Q: The target is a MarR family transcriptional regulator from Bacillales.

Target sequence: MSSPSPESIDRLQEAFRTIMRTLGSQLAEPVAGLTGPQFYILHQLEQRQRCTVGELADSMNVKPSAITAMIDRLDKHGYVSRDRDEEDRRVVYISLLDHGKSILTKAKQNRLEALKQLFAHFTDEEWEQFVYMFEKLAVAAVQEARQKGVHSG

Starting minibinder: SENYLKWMIKYAMAAYIVRVEGKYDEAKKLAEETKQEILDAVKEEDHDWVYNFYTLVSDLIDAIAKAQQ

Folding the sequences together gives this model.
Amino acid sequence: MSSPSPESIDRLQEAFRTIMRTLGSQLAEPVAGLTGPQFYILHQLEQRQRCTVGELADSMNVKPSAITAMIDRLDKHGYVSRDRDEEDRRVVYISLLDHGKSILTKAKQNRLEALKQLFAHFTDEEWEQFVYMFEKLAVAAVQEARQKGVHSG
Amino acid sequence: SENYLKWMIKYAMAAYIVRVEGKYDEAKKLAEETKQEILDAVKEEDHDWVYNFYTLVSDLIDAIAKAQQ
């Protein structure tokens, strides 16, 4: 196909939107009430051992007050702790607790299982064809991005 | 919005660059840029689905880092 129809492009976009909405529902709701933003916070704390409210706000491109509200909920569940900096008591460090690590691990496992359930609907042959075509699209996209990057700057 | 397709393609690009070409720094840069684009769109999209896509990209970045070890 040298020129895909607008209708077929619309169908592809709708399919991706449906997949992402469905995965979001399955990923966000079944595990300890973690929303996507809450998962992100716990994930960052696992990687960095601790973060300030300001660091999380900058990373998430939101106001510190939004982070504080999310931390309040995570703290109530026993997933995180708050410790004031002894040298500057205006600085509050957020750290991941063992219960928070356990819930994060379970959330990661549930996400993986949800993905496996979707792909179980493919035969082996359908899976190989999907991977081939999706990789072909990725190659084309990389090539186009590199051409634009060279010409654009 | 139509950002779903764009971000899925960028995810696939980063995965290809690391898996097939072995260019970990280039793949990580693309994945980090995609992560930031997802977060920048939070005001225009439903927060829950945006952060759910964010977690997929974050897992890719973690996988790239582990492969470099």
């Amino acid at each position: 196909m040298s020129s895909p129809s607008p209708e077929s492009i619309d169908r592809l976009q709708e399919a991706f939107r449906t997949i992402m909405r469905t995965l979001g529902s399955q990923l966000a709701e079944p595990v300890a009430g973690l929303t996507g933003p809450q998962f992100y916070i716990l994930h960052q704390l696992e990687q960095r051992q601790r973060c300030t409210v300001g660091e999380l706000a900058d990373s998430m491109n939101v106001k510190p007050s939004a982070i504080t509200a999310m931390i309040d909920r995570l703290d109530k569940h026993g997933y995180v702790s708050r410790d004031r900096d002894e040298e500057d008591r205006r600085v509050v460090y957020i750290s991941l607790l063992d219960h928070g690590k356990s819930i994060l691990t379970k959330a990661k496992q549930n996400r993986l299982e949800a993905l496996k359930q979707l792909f179980a609907h493919f035969t082996d042959e359908e899976w190989e064809q999907f991977v081939y075509m999706f990789e072909k699209l990725a190659v084309a996209a990389v090539q186009e991005a590199r051409q634009k990057g060279v010409h654009s700057g | 919005s139509e950002n779903y397709l764009k971000w899925m393609i960028k995810y696939a690009m980063a995965a290809y660059i690391v898996r097939v070409e072995g260019k970990y720094d280039e793949a990580k840069k693309l994945a980090e840029e995609t992560k930031q684009e997802i977060l920048d769109a939070v005001k225009e999209e439903d927060h829950d689905w945006v952060y759910n896509f964010y977690t997929l990209v974050s897992d890719l970045i973690d996988a790239i880092a582990k492969a470099q070890q």

All structures and binding effects here are model predictions, and experiments might show otherwise.

The first step makes two binder mutations, D40N and N52I. D40 only grazes target N61, while N52, in helix 3, rests against target G24 and L27. True or false: the pair is predicted to favor binding.

A: True, and this variant becomes the current lead. I52 keeps both contacts, N40 has no stable partner, and binder Y51 gains target Y40. Isoleucine plausibly suits the nonpolar patch better than asparagine, but neither mutation can be credited alone.

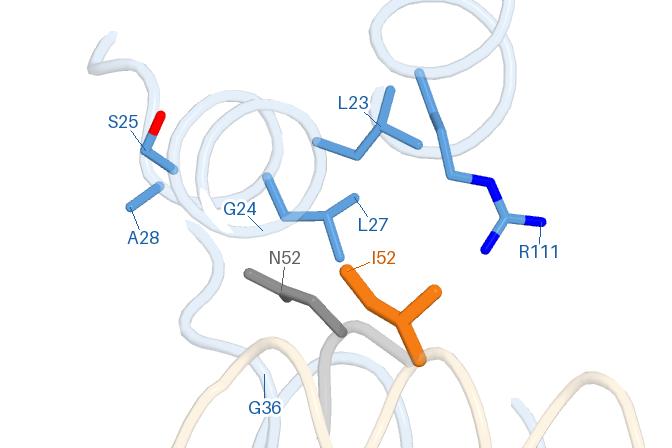
N52I near target G24, L27 and A28, with the old side chain gray, the new one orange and target residues blue. These views use one predicted model apiece and draw its polar contacts as dashes; the text follows the consensus of the predictions, so the two can differ.

Q: Y16H changes a helix 1 residue that lies against target V139. Is the variant expected to keep, gain or lose binding?

A: It is likely to gain binding, so H16 is carried forward. The smaller ring still meets V139, and binder W49 now reaches target M20. The local contacts do not explain the gain.

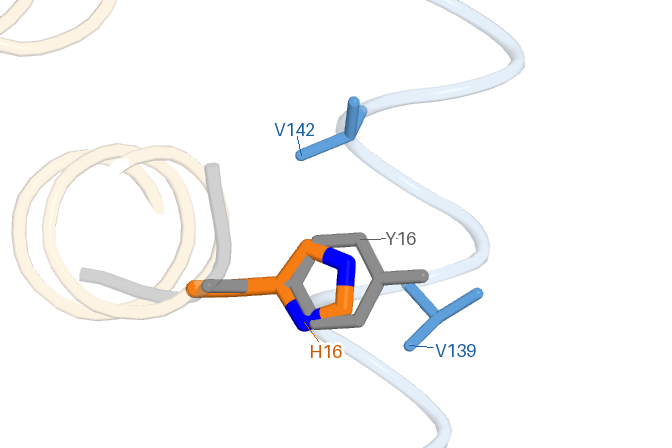
Y16H beside target V139 and V142.

Q: A41, in helix 2, has no lasting contact with the target. Classify A41G as affinity-enhancing, affinity-reducing or neutral.

A: Neutral in the prediction, so the current lead stands. Glycine makes no lasting contact either, and a new salt bridge between binder E2 and target R21 brings no evident benefit.

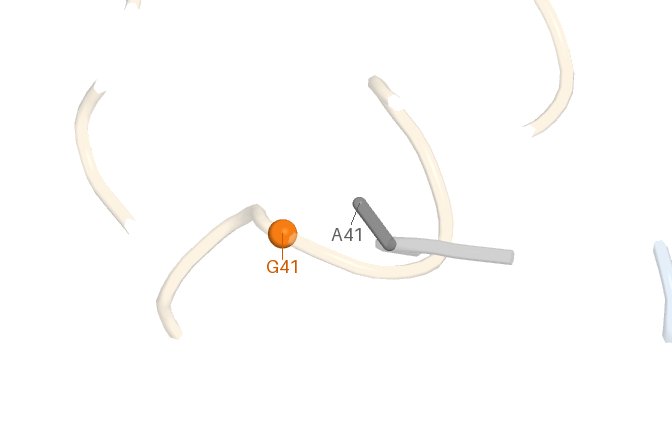
A41G, with no target residue near enough to draw.

Q: K35, in helix 2, sits near another positive charge, target R48. True or false: relative to the current lead, K35F would favor binding.

A: True, by a large predicted margin, and F35 joins the current lead. Its ring packs against target Y40. Binder Y4 gains a hydrogen bond to target R21, and binder L5 and M8 pick up target Q13 and M20, although binder I17 leaves target V142. Replacing charge repulsion with aromatic packing probably explains the gain.

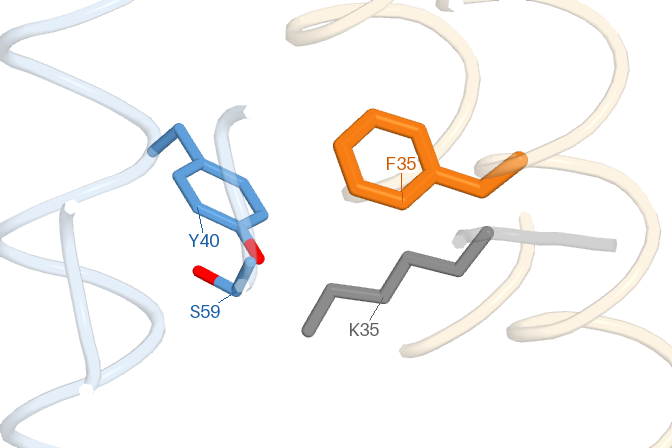
K35F near target Y40 and S59, with the old binder overlaid on the new pose.

Q: M8F and A12Y come together in helix 1. M8 touches target F16, M20 and F134, and A12 also touches F134. Should the variant keep, gain or lose binding?

A: It is predicted to lose heavily and is dropped. Both rings retain those partners, but binder Y11, H16 and K28 lose contacts. The added bulk may disturb a close fit, though either mutation could be responsible.

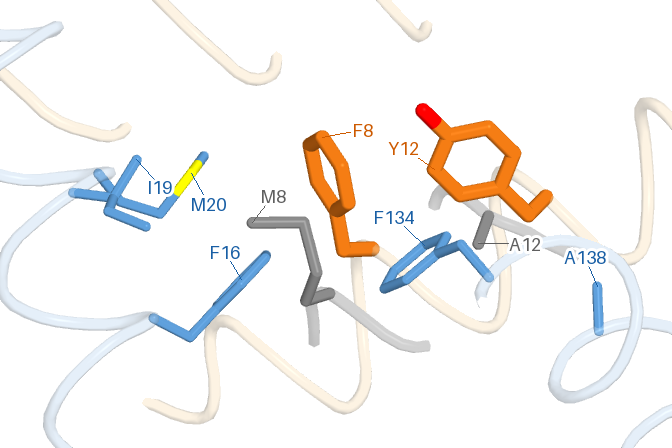
M8F and A12Y among target F16, M20, F134 and A138.

Q: Y51, in helix 3, nestles against target G36, P37, Y40 and M60, and hydrogen bonds to the M60 backbone. How would you classify Y51S?

A: Strongly affinity-reducing, as modelled, so Y51 stays. Serine only brushes G36 and Y40, and seems far too short to fill the space the ring occupies.

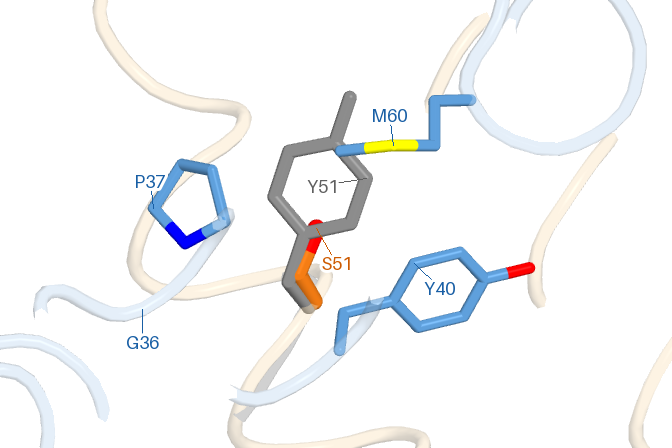
Y51S with target G36, P37, Y40 and M60.

Q: The next step pairs Y51R, at that same site, with Q36K in helix 2. Binder Q36 hydrogen bonds to the backbone of target S59. True or false: the pair would favor binding.

A: False; predicted binding is far weaker, and neither is kept. K36 has no stable partner, and R51 merely skims target G36. Losing both backbone hydrogen bonds and the tyrosine's packing is a likely cause, but the two mutations' shares are unclear.

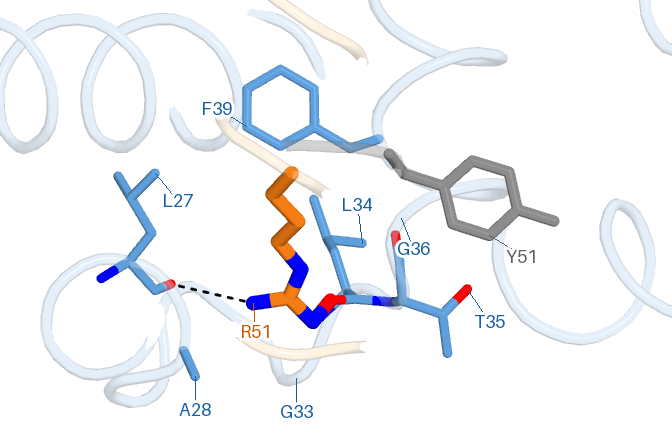
Y51R near target L27, A28, G36 and F39.

Q: L5, in helix 1, contacts target L12, Q13 and F16, with a backbone hydrogen bond to Q13. Is L5F expected to keep, gain or lose binding?

A: A large loss is expected, so leucine stays. Phenylalanine retains only F16. Both residues are hydrophobic, which suggests that this site depends on leucine's size and branched shape.

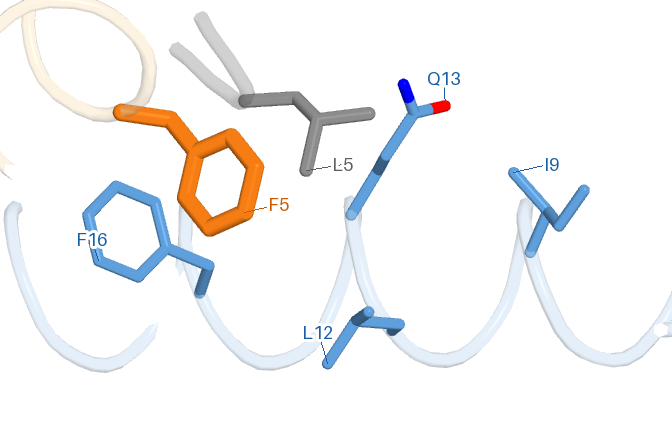
L5F beside target I9, L12, Q13 and F16.

Q: L56, in helix 3, leans on target R111 and L115. Is L56V affinity-enhancing, affinity-reducing or neutral?

A: It is computed to be neutral, leaving the current lead unchanged. Valine keeps R111 but loses L115, while binder T55 gains a backbone hydrogen bond to R111. A shorter hydrophobic side chain appears tolerable.

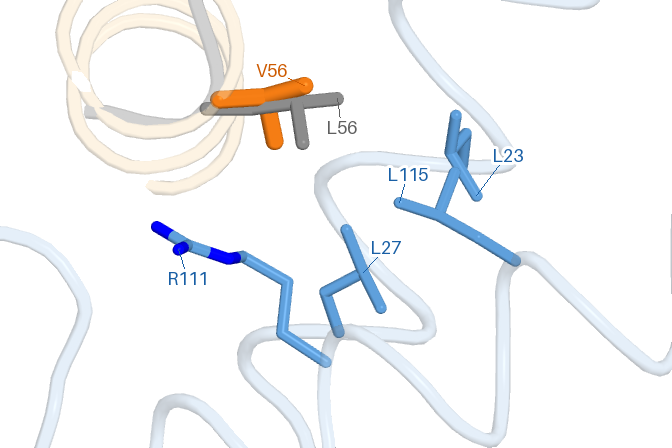
L56V among target L23, L27, R111 and L115.

Q: L5Y replaces the leucine beside target L12, Q13 and F16, and comes with D59M in helix 3. D59 hydrogen bonds to target H43 and forms salt bridges with target K108 and R111. True or false: these would favor binding.

A: False; the prediction is far worse, and both are discarded. No reliable bound arrangement emerges, so the new contacts are unknown. Crowding at position 5 and lost charge pairing at 59 are both possible causes.

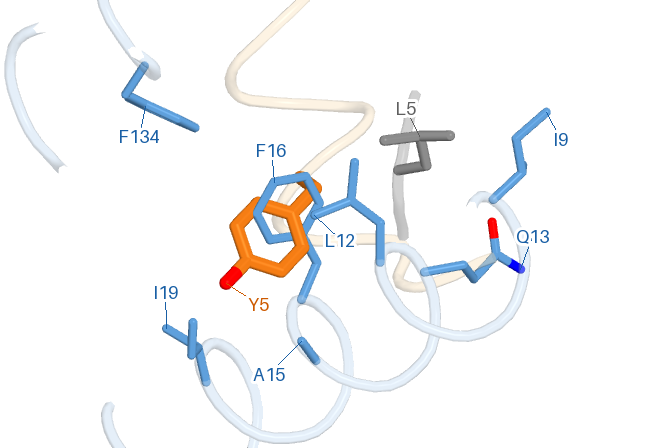
L5Y near target L12, Q13 and F16, with the variant overlaid on the earlier design's pose.

Q: D48, in helix 3, touches target G36. Would D48H keep, gain or lose binding?

A: It is likely to keep it, and the current lead stays. Histidine hydrogen bonds to target S25 and lies against S25 and A28. Binder M8 and Y11 lose target F134 and M20 respectively, perhaps cancelling any benefit.

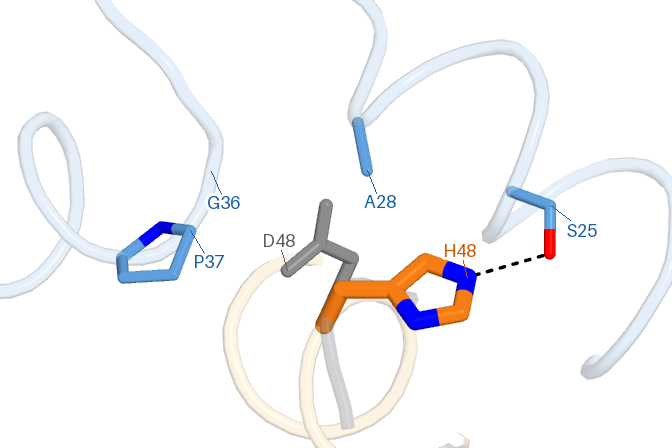
D48H with target S25, A28, G36 and P37.

Q: Y4, in helix 1, lies along target F16, R17, M20 and R21 and hydrogen bonds to R21. Binder D46, in a loop, forms a salt bridge with the same arginine. Classify Y4F with D46A.

A: Strongly affinity-reducing in the prediction, so neither is retained. F4 preserves the packing but lacks the hydroxyl for that hydrogen bond, and A46 has no stable contact. Losing both polar links to R21 probably matters, though this step cannot separate them.

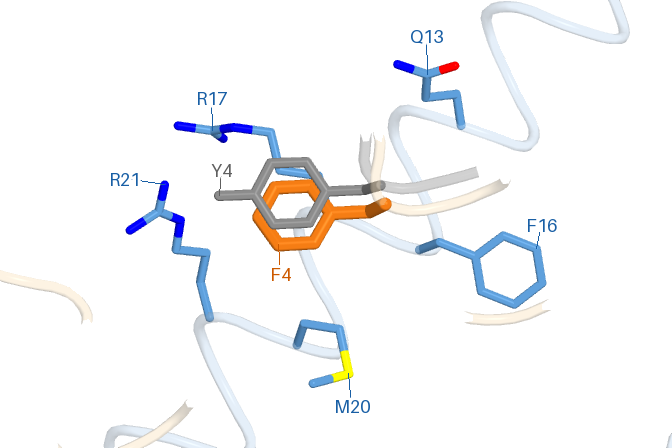
Y4F against target F16, R17, M20 and R21.

Q: L56H replaces the leucine that meets target R111 and L115. True or false: it would favor binding over the current lead.

A: False; it is predicted to disfavor binding greatly and is set aside. Histidine holds neither partner, and binder M8, K28 and L39 also lose contacts. Since valine is tolerated, the polar ring is probably a poor match for this largely nonpolar spot.

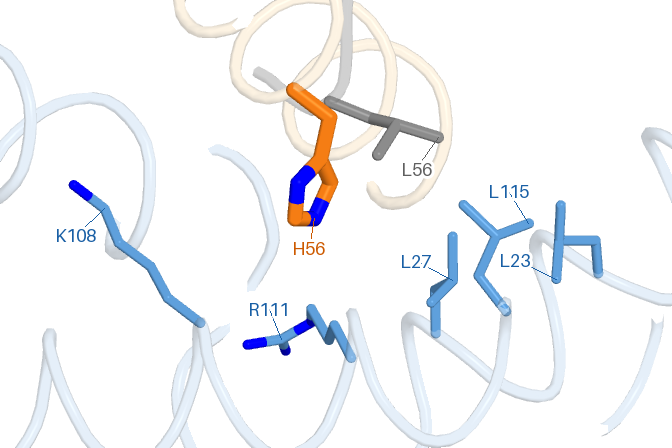
L56H near target L27, K108, R111 and L115.

Q: A12T and F35L alter the residues facing target F134 and Y40, respectively. Is this variant expected to keep, gain or lose binding?

A: It is expected to lose a great deal and is not adopted. Its placement on the target is too uncertain to read contacts from. Threonine might crowd F134, or leucine might substitute poorly for the ring.

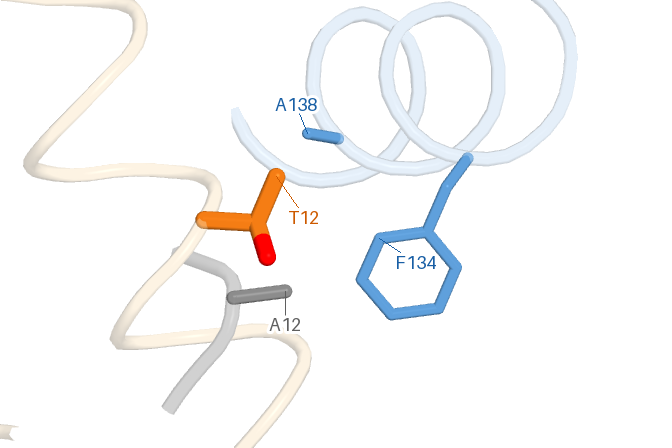
A12T beside target F134 and A138.

Q: D62, in helix 3, hydrogen bonds to target Q47. Which class fits D62L?

A: Affinity-reducing, by a wide computed margin, so D62 remains. Leucine hardly reaches Q47, and its side chain cannot hydrogen bond. Binder Y4 and M8 lose contacts too, suggesting that this polar link helps seat the binder.

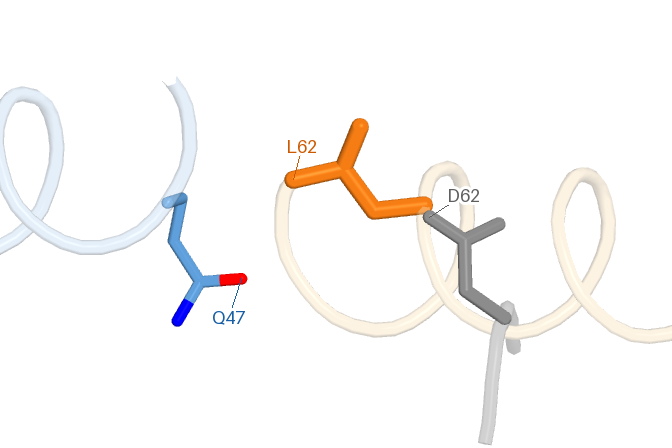
D62L next to target Q47, with the old binder overlaid on the new pose.

Q: T55, in helix 3, sits against target Y40 and H43 and hydrogen bonds to target R111. True or false: T55V would favor binding.

A: False; predicted binding is about the same, so T55 stays. Valine has a similar shape and trades the hydrogen bond for packing with target F39. Binder S58 also replaces D59 as the hydrogen bond partner of H43. These exchanges seem to balance.

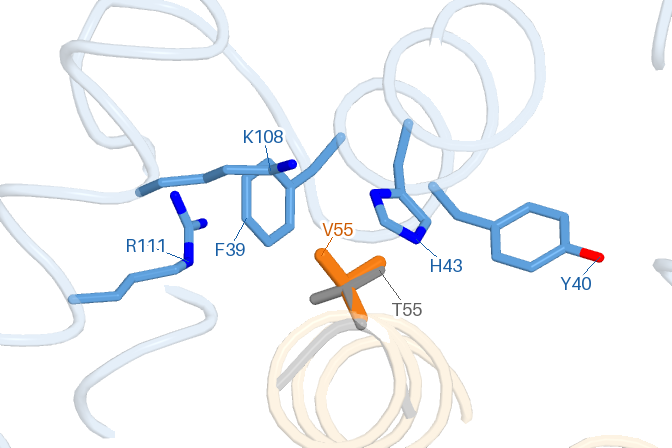
T55V among target F39, Y40, H43 and R111.

Q: D59P replaces the aspartate linked to target H43, K108 and R111. Should it keep, gain or lose binding?

A: It is likely to lose binding and is not kept. Proline only rests against H43, without the hydrogen bond or either salt bridge. The missing charge is a plausible cause, and proline may also strain helix 3.

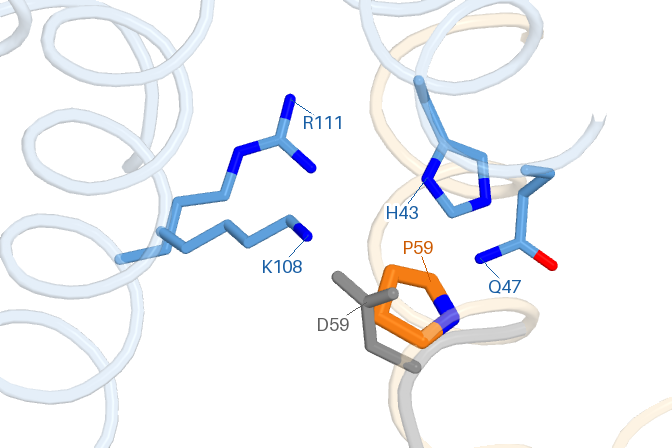
D59P near target H43, Q47, K108 and R111.

Q: F35V changes the ring that packs against target Y40. Classify its effect on affinity.

A: Strongly affinity-reducing, as predicted, so F35 stays. Valine makes no lasting target contact. It is uncharged too, which suggests that the benefit of K35F involves the ring's reach and packing, beyond removing a positive charge.

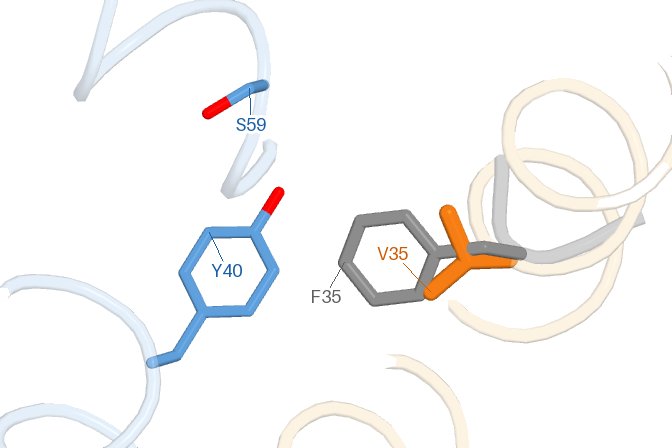
F35V beside target Y40 and S59.

Q: Y51R now comes alone, replacing the tyrosine against target G36, P37, Y40 and M60. True or false: it would favor binding.

A: False; modelled binding is far weaker, and it is dropped. Arginine keeps Y40, M60 and the hydrogen bond to the M60 backbone, but loses G36 and P37. Together with Y51S, this suggests that the site needs the broad, rigid ring as well as reach.

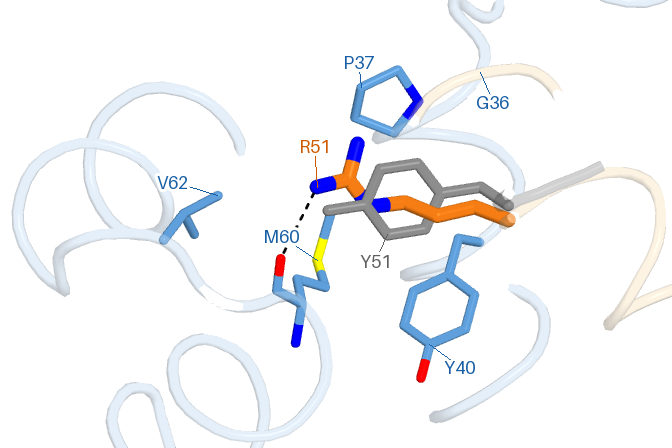
Y51R with target G36, P37, Y40 and M60.

Q: Which design is best overall?

A: The one carrying Y16H, K35F, D40N and N52I. It is predicted to bind far better than the starting design, with a confidently modelled interface.

Final sequence: SENYLKWMIKYAMAAHIVRVEGKYDEAKKLAEETFQEILNAVKEEDHDWVYIFYTLVSDLIDAIAKAQQ

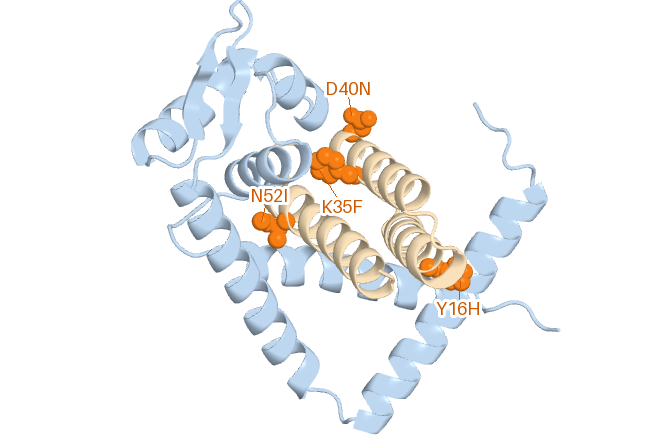
The final complex, with the target pale blue, the binder pale orange and side chains that differ from the start as orange spheres.

Q: What does this target want from a binder?

A: The predictions favor aromatic rings at binder positions 35 and 51, both against target Y40, with Y51 also covering target G36, P37 and M60. They favor aliphatic side chains nearby: leucine or valine at 56, and probably isoleucine at 52, which appears only together with N40. In helix 1, they favor L5, M8 and a small A12 against the target's F16 and F134 patch, and histidine over tyrosine at 16.

Around this packing, they favor keeping polar partners: binder Y4 and D46 for target R21, an acidic D59 for target K108 and R111, and D62 for target Q47. Binder positions 41, 48 and 55 tolerate the mutations tried.

They disfavor aromatic rings at 5, enlarging 8 and 12 together, giving up the ring at 35 or 51, histidine at 56, proline at 59, and stripping the polar links to target R21 or Q47.